Nanobody candidates against a CIA30 family protein

The surface covered here belongs to a CIA30 family protein from Pseudomonadota, and the chain shown may be only one domain of it. The binder sits across a patch of strands bearing basic and polar side chains, bordered by loops that offer aromatic residues, prolines and exposed backbone. The binder is a nanobody, a single antibody domain that makes contact mostly through three loops, CDR1 to CDR3. No laboratory measurements were used; the structures and the binding effects are all computational predictions.

Target sequence: MQAEVSTENNGGFVQMALDLADGEALDASSYAGLEIEVFGNGERYNAHLRTTDTRLPWQAYRASFSAEPQWRRLLLPFSDFAPHRIDQPLRRDRLRRLGLVAIGRPFTAELCVARVALYRGDD

Starting nanobody: QVQLVESGGGLVQAGDSLRLSCAASGRFFEELNLGWFRQAPGKERERVASISGDDGSTDYADSVKGRFTISRDNAKRTLYLQMNTLKPEDTAVYYCAAVSEDGNLYWGQGTQVTVSS

Predicted starting complex, target first:
Amino acid sequence: MQAEVSTENNGGFVQMALDLADGEALDASSYAGLEIEVFGNGERYNAHLRTTDTRLPWQAYRASFSAEPQWRRLLLPFSDFAPHRIDQPLRRDRLRRLGLVAIGRPFTAELCVARVALYRGDD
Amino acid sequence: QVQLVESGGGLVQAGDSLRLSCAASGRFFEELNLGWFRQAPGKERERVASISGDDGSTDYADSVKGRFTISRDNAKRTLYLQMNTLKPEDTAVYYCAAVSEDGNLYWGQGTQVTVSS
């Protein structure tokens, strides 16, 4: 299944979160990654994937991106998401949540997200 | 969970210096993005200075550049704000803020700084 989810813009952005599953988990094993459409302030952000394996609040799988001050469509392959404070490799069949988190200067961060979707392909 | 406690505020005269401290509890202090904010009576809370947990880079509001210095001591788990050449306009409650790497925002309870002319 191809999935497409819109998120709300936030004012005073520090973190934006989207539940990927309407319940237990989203099985994205047939997909290559996330496609996001963003407009930012030129700063860097992490995409944090959380799964049923990330049981502690400091655990995630992380990929970074820059959000330019224009609408851009970005591809974030699952292979770019590196484990952070977790030994379990990313398992694509149990996604729960996506977080977009400012890296460098979170107190000046501005990020708008128009669309989040899964895409297919070879990494 | 992160808890923040500010100290070092007080009453001083214009031109004086103060150093504010913010003690942090919780895990992974060295990865926190830290900042100082202030709120004067009748005004909105504004950013004063910040320091990145990623690369240690700092940022300052224009009104304090050259006078204030933010720093952190990871061993003591403490954030500092050195405030030099204080002006009556710097009078405010100063708040420590932290953003963890998972994006959660934490605030201290604030410390009053009053600068008399």
């Amino acid at each position: 299944m191809q999935a497409e989810v819109s998120t709300e813009n936030n004012g005073g952005f520090v973190q934006m979160a989207l539940d990927l599953a309407d319940g237990e988990a989203l099985d994205a094993s047939s997909y290559a990654g996330l496609e996001i459409e963003v407009f930012g302030n030129g700063e860097r952000y992490n995409a944090h994937l959380r799964t049923t394996d990330t049981r502690l609040p400091w655990q995630a799988y992380r990929a970074s991106f820059s959000a330019e001050p224009q609408w851009r469509r970005l591809l974030l392959p699952f292979s770019d998401f590196a484990p952070h404070r977790i030994d379990q490799p990313l398992r694509r069949d149990r996604l729960r949540r996506l977080g977009l988190v400012a890296i460098g200067r979170p107190f000046t961060a501005e990020l708008c997200v128009a669309r989040v979707a899964l895409y297919r392909g070879d990494d | 969970q992160v808890q923040l406690v500010e100290s070092g505020g007080g009453l001083v005269q214009a031109g004086d210096s103060l150093r504010l401290s913010c003690a942090a509890s919780g895990r992974f202090f060295e990865e926190l993005n830290l900042g100082w904010f202030r709120q004067a009576p009748g005004k909105e809370r504004e950013r004063v200075a910040s320091i990145s947990g990623d690369d240690g880079s700092t940022d300052y509001a224009d009104s304090v550049k050259g006078r204030f210095t933010i720093s952190r001591d990871n061993a003591k788990r403490t954030l500092y704000l050195q405030m030099n050449t204080l002006k009556p306009e710097d009078t405010a409650v100063y708040y420590c803020a932290a953003v963890s790497e998972d994006g959660n925002l934490y605030w201290g309870q604030g410390t009053q700084v009053t600068v008399s002319s």

Residues are numbered sequentially along each chain, not by an antibody scheme. Each candidate was built on the running best, which at first was the starting nanobody.

1. The first candidate carried Asn104Gln, in CDR3 of the binder. Predicted affinity was essentially unchanged, and the starting design remained the running best. Neither version had a modelled pose firm enough to trust, so the contacts cannot say what either side chain did. The substitution itself is mild: both residues are polar and uncharged, and glutamine is slightly longer.

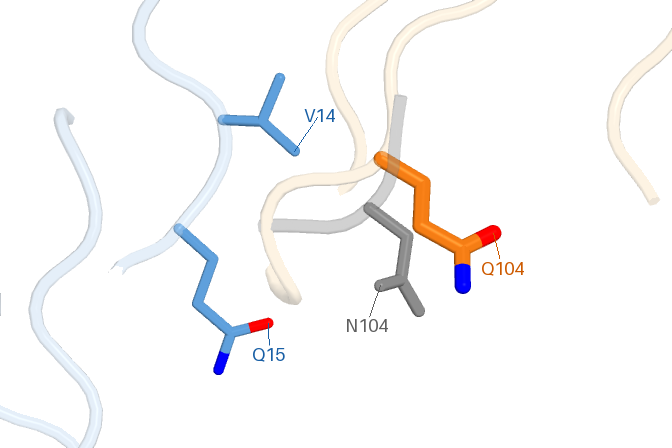
Close-up of Asn104Gln, with the old side chain in gray, the new one in orange and target residues Val14 and Gln15 in blue. Throughout, dashed lines are the polar contacts of just the one model drawn; the description keeps to bonds found in a majority of the models.

2. Next came Ser52Asp, in CDR2. The predicted effect was negative, and the substitution was not kept. It replaced a small neutral side chain with a negatively charged one. Without a reliable pose before or after, there is no contact on which to base a reason.

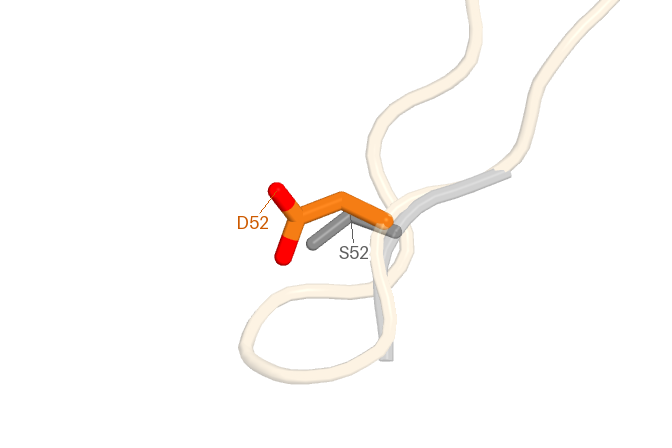
Close-up of Ser52Asp, with the old binder laid onto the new pose and no target residue close enough to be drawn.

3. Ser50Trp, also in CDR2, put a large aromatic side chain where a small polar one had been. Predicted affinity fell, so the starting design stayed in place. The added bulk may have been hard to accommodate, but the pose was again too uncertain to show it.

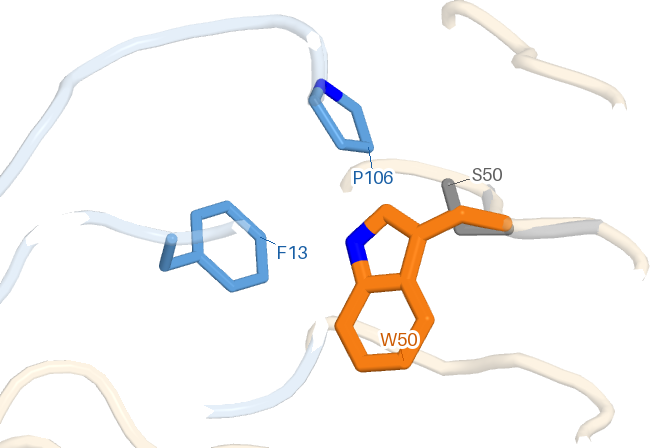
Close-up of Ser50Trp, with the old binder laid onto the new pose and target residues Phe13 and Pro106 drawn.

4. Two CDR3 substitutions were made together, Ser100Tyr and Asp102Glu. Predicted affinity rose greatly, and the pair became the running best. A confident pose now appeared. Binder Tyr100 lay against the target's Pro57 and Trp58, while Glu102 packed against His48, Gly99 and Val101, formed salt bridges with Arg50 and Arg97, and made a hydrogen bond to Arg50 through its own backbone. An aromatic ring beside Pro57 and Trp58 and an acid among arginines are both plausible sources of the gain, but the pair was not separated.

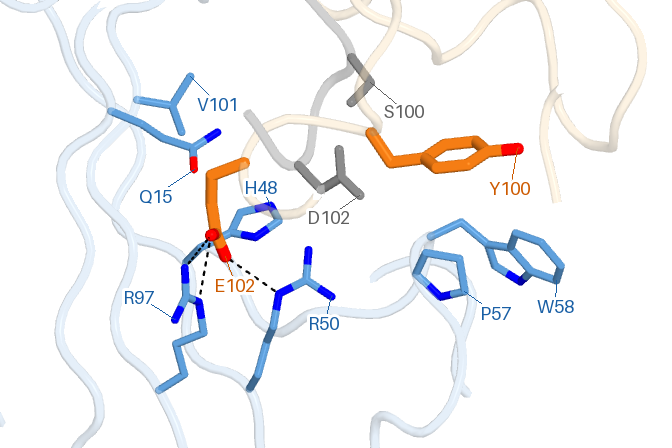
Close-up of Ser100Tyr and Asp102Glu, with target residues Gln15, His48, Arg50, Pro57, Trp58, Arg97 and Val101 drawn.

5. Val99Arg changed the residue just before that pair in CDR3. The predicted effect was positive, and arginine was carried forward. Valine had only packed against the target's Phe107. Arginine kept that contact and added side-chain hydrogen bonds to Gln15 and to the backbone of Val14. Its greater length and polarity probably account for the gain, even though Glu102 and Gly103 each lost a backbone hydrogen bond, to Arg50 and Gln15 respectively.

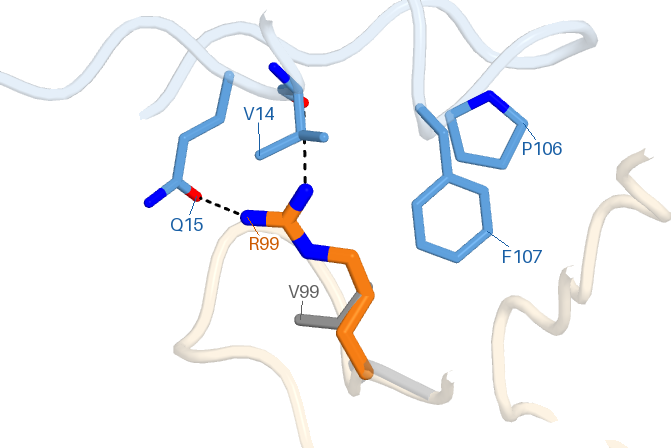
Close-up of Val99Arg, with target residues Val14, Gln15, Pro106 and Phe107 drawn.

6. Phe28Thr was made in CDR1. Predicted affinity fell sharply, and phenylalanine was retained. Phe28 had rested on the target's Trp58 and Arg85; threonine held no steady contact. The whole pose also shifted, and binder Glu31 lost its hydrogen bond to His84 and its salt bridge with Arg85. Loss of the aromatic surface is a likely contributor, though the shift makes the cause less certain.

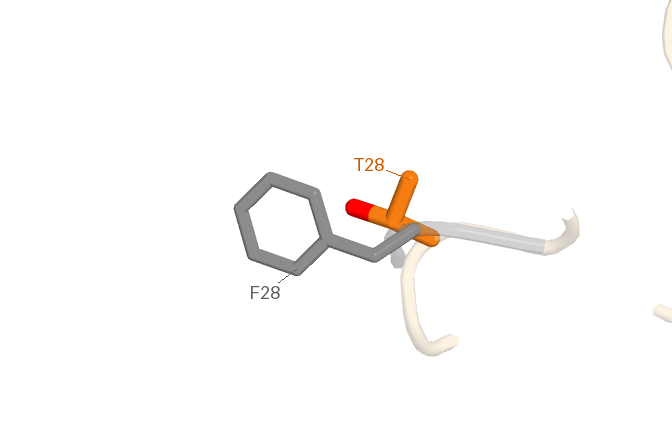
Close-up of Phe28Thr, with the old binder laid onto the new pose and no target residue close enough to be drawn.

7. In Ser57Leu, a small polar residue of CDR2 became a larger hydrophobic one. The predicted effect was strongly negative, and serine stayed. Both side chains packed against the target's Gly104, so the direct contact survived. Nearby, however, Ser52 lost its hydrogen bond to the backbone of Ile103, and Asp54 and Asp55 lost their packing on that residue. Leucine's bulk may have disturbed these neighbors.

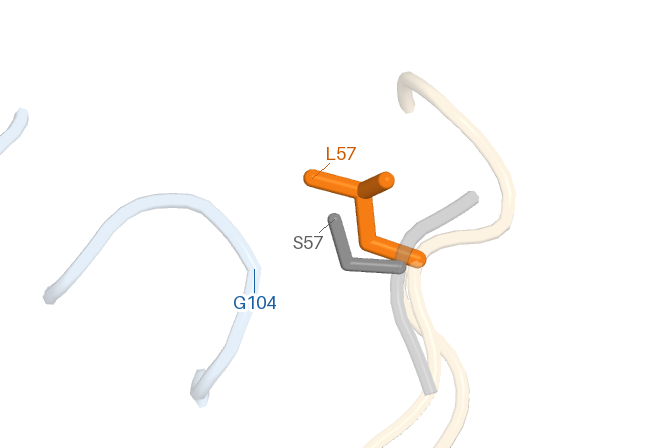
Close-up of Ser57Leu, with target residue Gly104 drawn.

8. This candidate combined Gly35Phe in CDR1 with Glu101Ser in CDR3. It fared far worse in predicted affinity, and neither change was kept. Gly35 had made only a marginal contact with Phe107, whereas Glu101 had bonded to His48 and formed a salt bridge with Arg62. The new pose was not reliable. Added bulk at 35 and lost charge at 101 are both possible causes, and nothing here separates them.

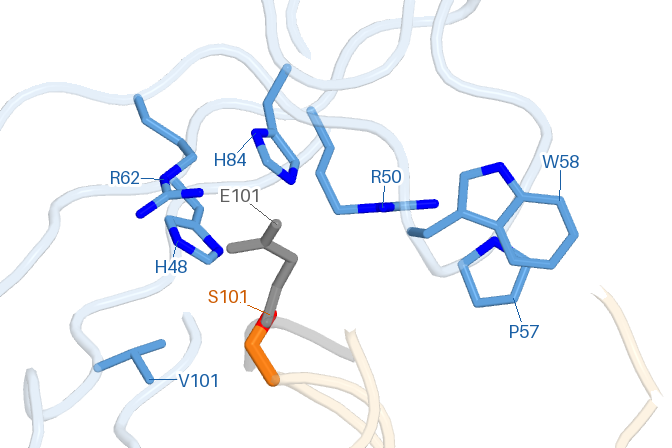
Close-up of Glu101Ser, with target residues His48, Arg50, Pro57, Trp58, Arg62, His84 and Val101 drawn.

9. Asp55Thr in CDR2 was paired with Arg99Leu in CDR3. Predicted affinity fell, leaving the running best as it was. Thr55 made only marginal contact with Ile103 and Gly104, where Asp55 had packed on Ile103. Leu99 still lay against Phe107 but gave up arginine's hydrogen bonds to Gln15 and the backbone of Val14. Losing those polar contacts may have mattered, though the two substitutions cannot be judged apart.

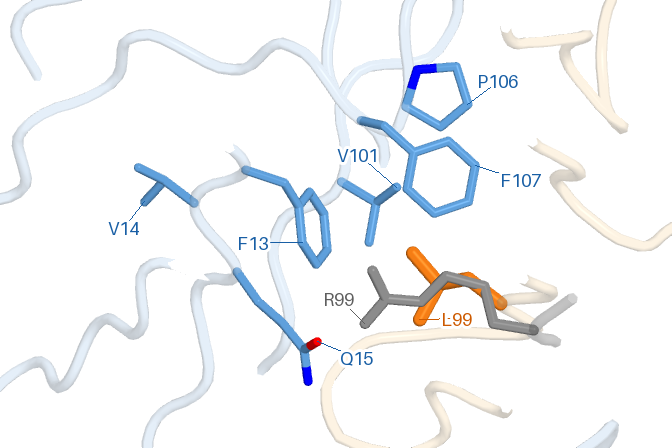
Close-up of Arg99Leu, with target residues Phe13, Val14, Gln15, Val101, Pro106 and Phe107 drawn.

10. Phe28Met and Asp54Pro, in CDR1 and CDR2, were tried together. The predicted effect was negative, and both were dropped. Met28 still packed on Trp58 and Arg85. Pro54, by contrast, held nothing steadily, whereas Asp54 had bonded to Asn46, paired with Arg62 and packed on Ile103. Proline's side chain can neither carry charge nor hydrogen-bond, which suggests a cost at 54, but a contribution from methionine cannot be excluded.

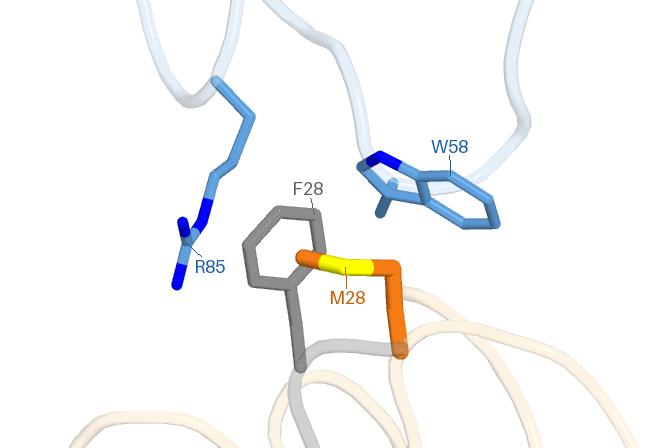
Close-up of Phe28Met, with target residues Trp58 and Arg85 drawn.

11. Gly103Ser added a small hydroxyl-bearing side chain in CDR3. Predicted affinity held level, and glycine was kept. Gly103 lay at the fringe of the target's Gln15 and Arg50; serine did the same and also came near Pro57. With such light contact on either side of the change, a neutral result is unsurprising.

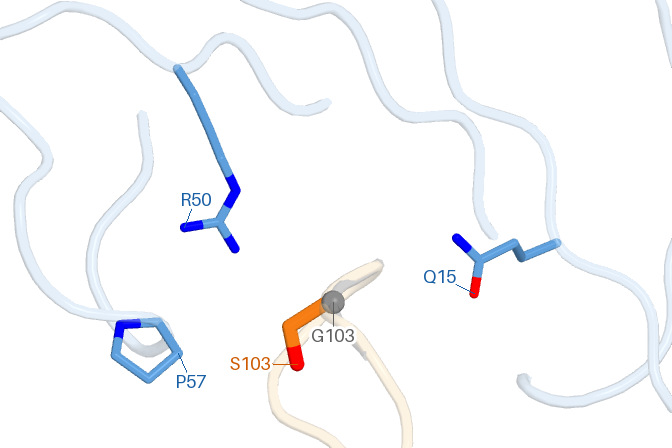
Close-up of Gly103Ser, with target residues Gln15, Arg50 and Pro57 drawn.

12. Glu101Leu replaced an acid in CDR3 with a hydrophobic residue. Predicted affinity rose, and leucine entered the running best. The change gave up a hydrogen bond to His48 and a salt bridge with Arg62, yet Leu101 still packed on His48 and now reached Trp58 as well. Hydrophobic contact with that aromatic residue probably outweighed the lost charge, particularly as binder Asp54 still paired with Arg62.

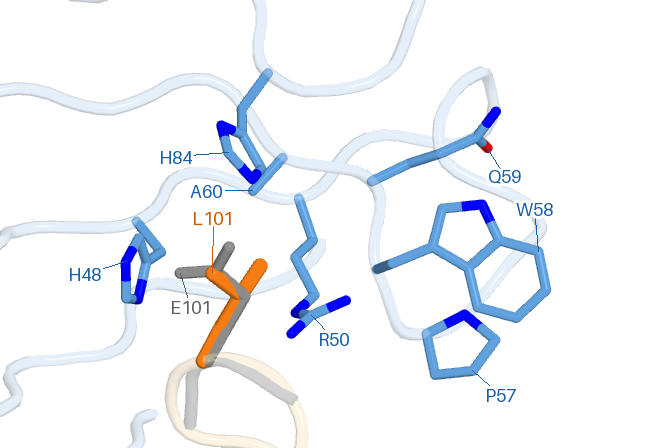
Close-up of Glu101Leu, with target residues His48, Arg50, Pro57, Trp58, Gln59, Ala60 and His84 drawn.

13. Tyr100Leu exchanged an aromatic side chain in CDR3 for an aliphatic one. The predicted effect was negative, and tyrosine remained. Leucine still packed on Pro57 and Trp58, so the direct contacts do not explain the drop. Elsewhere, binder Arg47 lost its hydrogen bond to Thr108 and Ser52 its packing on Pro106, but whether either loss was responsible is unclear.

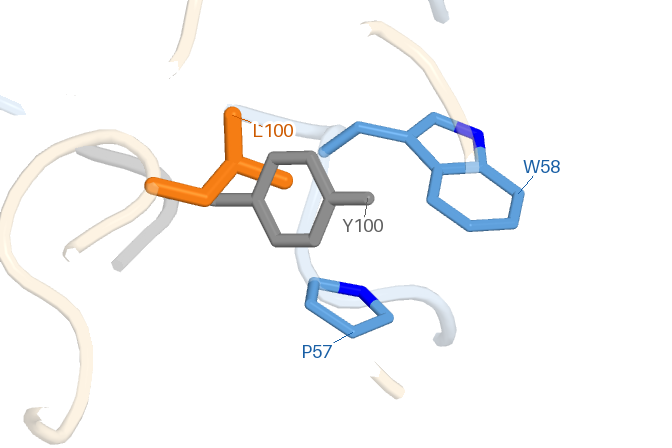
Close-up of Tyr100Leu, with target residues Pro57 and Trp58 drawn.

14. Phe28Tyr kept an aromatic ring in CDR1 and added a hydroxyl. No meaningful change in affinity was predicted, so phenylalanine stayed. Both side chains packed on the target's Trp58 and Arg85, which fits the level result. Arg47 again lost its hydrogen bond to Thr108, this time without a predicted penalty.

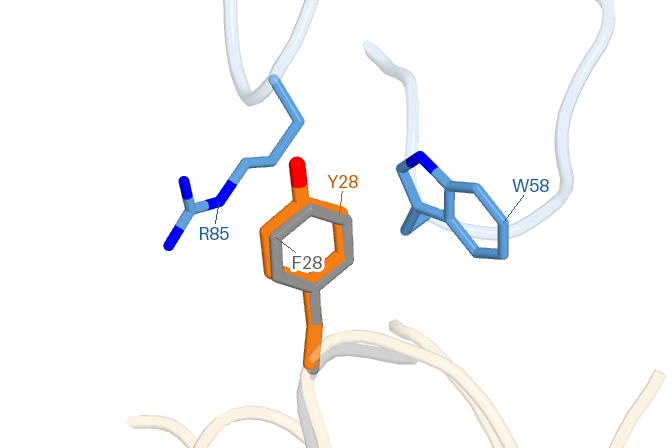
Close-up of Phe28Tyr, with target residues Trp58 and Arg85 drawn.

15. Phe28Tyr returned, now alongside Tyr100Asp in CDR3. Predicted affinity dropped steeply, and the running best was unchanged. Tyr28 kept its contacts with Trp58 and Arg85, but Asp100 only grazed Pro57 and lost Trp58. Since Phe28Tyr alone had been neutral on the same background, the loss points to Asp100, a short charged residue poorly suited to that hydrophobic contact.

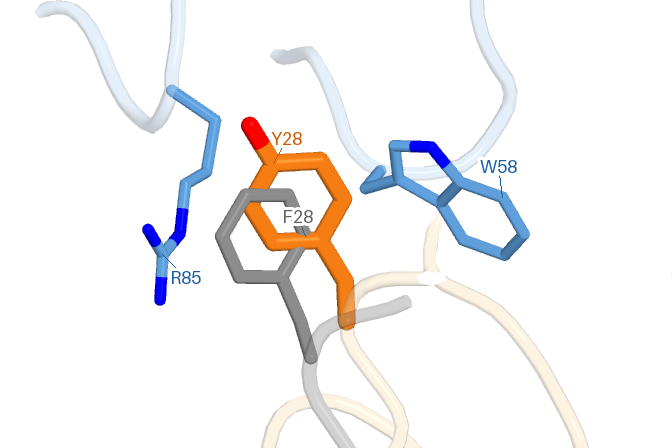
Close-up of Phe28Tyr in the candidate that also carried Tyr100Asp, with target residues Trp58 and Arg85 drawn.

16. Ser52Pro altered CDR2. The predicted effect was strongly negative, and serine was retained. Its side chain had bonded to the backbone of Ile103 and packed on Gly104 and Pro106; proline had only a faint contact with Gly104. Neighboring Asp54, Asp55 and Ser57 lost packing too. Proline cannot replace serine's side-chain hydrogen bond, a likely part of the loss.

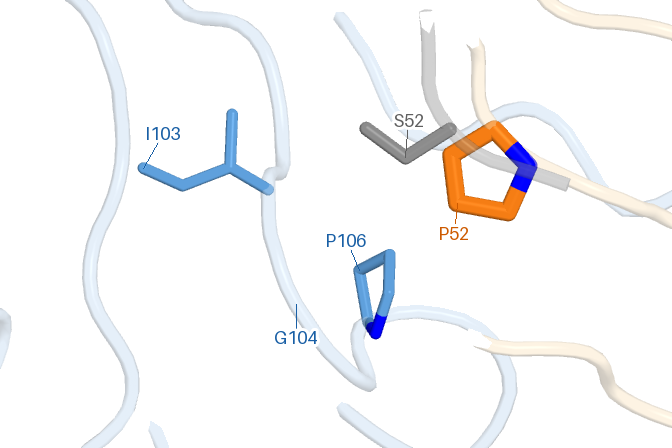
Close-up of Ser52Pro, with target residues Ile103, Gly104 and Pro106 drawn.

17. Tyr100Ile tested another aliphatic side chain at this CDR3 position. Predicted affinity was about the same, and tyrosine stayed. Isoleucine kept the packing on Pro57 and Trp58, so a hydrophobic side chain without a ring can apparently serve here. The contacts do not make clear why isoleucine held level when leucine did not.

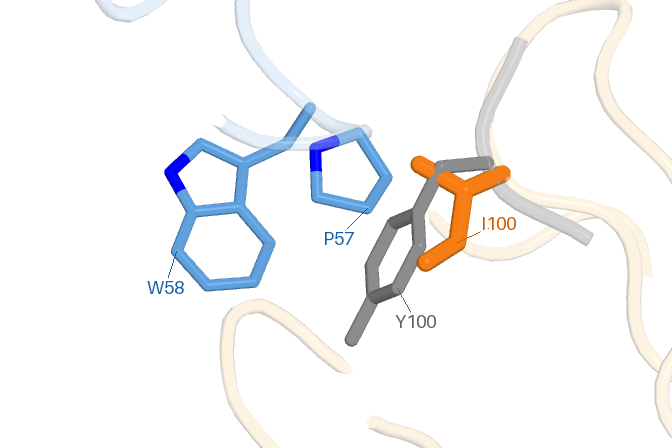
Close-up of Tyr100Ile, with target residues Pro57 and Trp58 drawn.

18. Glu102Phe put an aromatic residue in place of a CDR3 acid. Predicted affinity fell heavily, and glutamate was kept. Phe102 packed broadly, against Ala17, His48, Arg50, Arg97, Leu98 and Gly99, but lost glutamate's hydrogen bond to His48 and salt bridge with Arg50. More packing evidently did not compensate, probably because this basic surroundings favors a negative charge. Ser52 also lost its contacts with Ile103, Gly104 and Pro106.

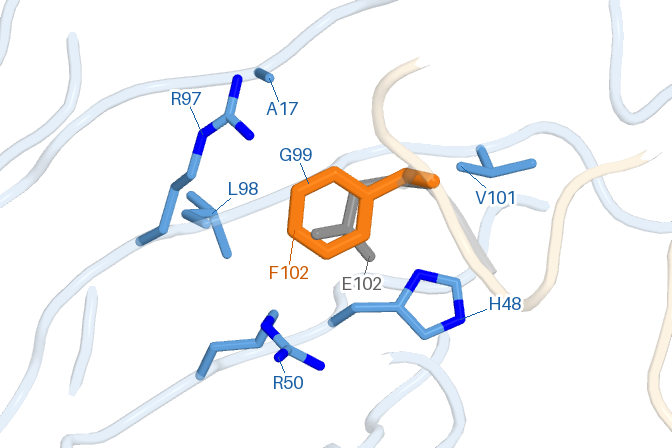
Close-up of Glu102Phe, with target residues Ala17, His48, Arg50, Arg97, Leu98, Gly99 and Val101 drawn.

19. Asp54Glu lengthened an acidic side chain in CDR2. The predicted effect was neutral, and aspartate stayed. Glutamate preserved the hydrogen bond to Asn46, the salt bridge with Arg62 and the packing on Ile103. Retaining the charge is probably what matters, since the extra length changed none of these contacts.

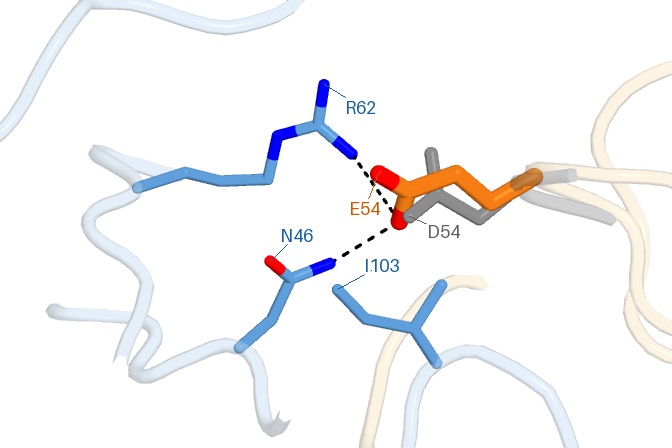
Close-up of Asp54Glu, with target residues Asn46, Arg62 and Ile103 drawn.

The overall best was therefore the candidate from paragraph 12, which carries Val99Arg, Ser100Tyr, Glu101Leu and Asp102Glu. Its predicted affinity is far above that of the starting nanobody, and its modelled interface is confident.

Final nanobody: QVQLVESGGGLVQAGDSLRLSCAASGRFFEELNLGWFRQAPGKERERVASISGDDGSTDYADSVKGRFTISRDNAKRTLYLQMNTLKPEDTAVYYCAARYLEGNLYWGQGTQVTVSS

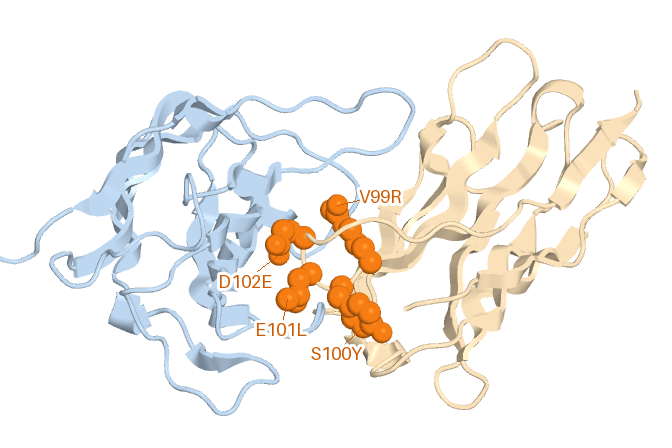
The whole final complex, with the target in pale blue, the binder in pale orange and the side chains that differ from the start as orange spheres.

For this target, the predictions favor a CDR3 that alternates between polar and hydrophobic roles. Position 99 gained from a long, basic arginine near Val14, Gln15 and Phe107. Position 100 needs a hydrophobic side chain against Pro57 and Trp58: tyrosine and isoleucine were equivalent, leucine was worse, and aspartate appears unsuitable. Leucine at 101 improved on glutamate by packing on His48 and Trp58. Glutamate at 102 suits the basic surroundings of Arg50, and phenylalanine there was heavily penalized.

In CDR1, an aromatic residue at 28 is favored beside Trp58 and Arg85; threonine did badly, while methionine was tested only alongside Asp54Pro. In CDR2, an acid at 54 meets Asn46 and Arg62, with aspartate and glutamate equally good. Small serines are favored at 52 and 57, facing the loop from Ile103 to Pro106. Proline or aspartate at 52 and leucine at 57 are best avoided, as is tryptophan at 50, although the aspartate and tryptophan results came from the starting design, before there was a reliable pose. Positions 103 and 104 tolerated small polar changes. The broader lesson is to match acids to the target's arginines, keep hydrophobic side chains over Pro57 and Trp58, and avoid bulk where the CDR2 serines meet the loop.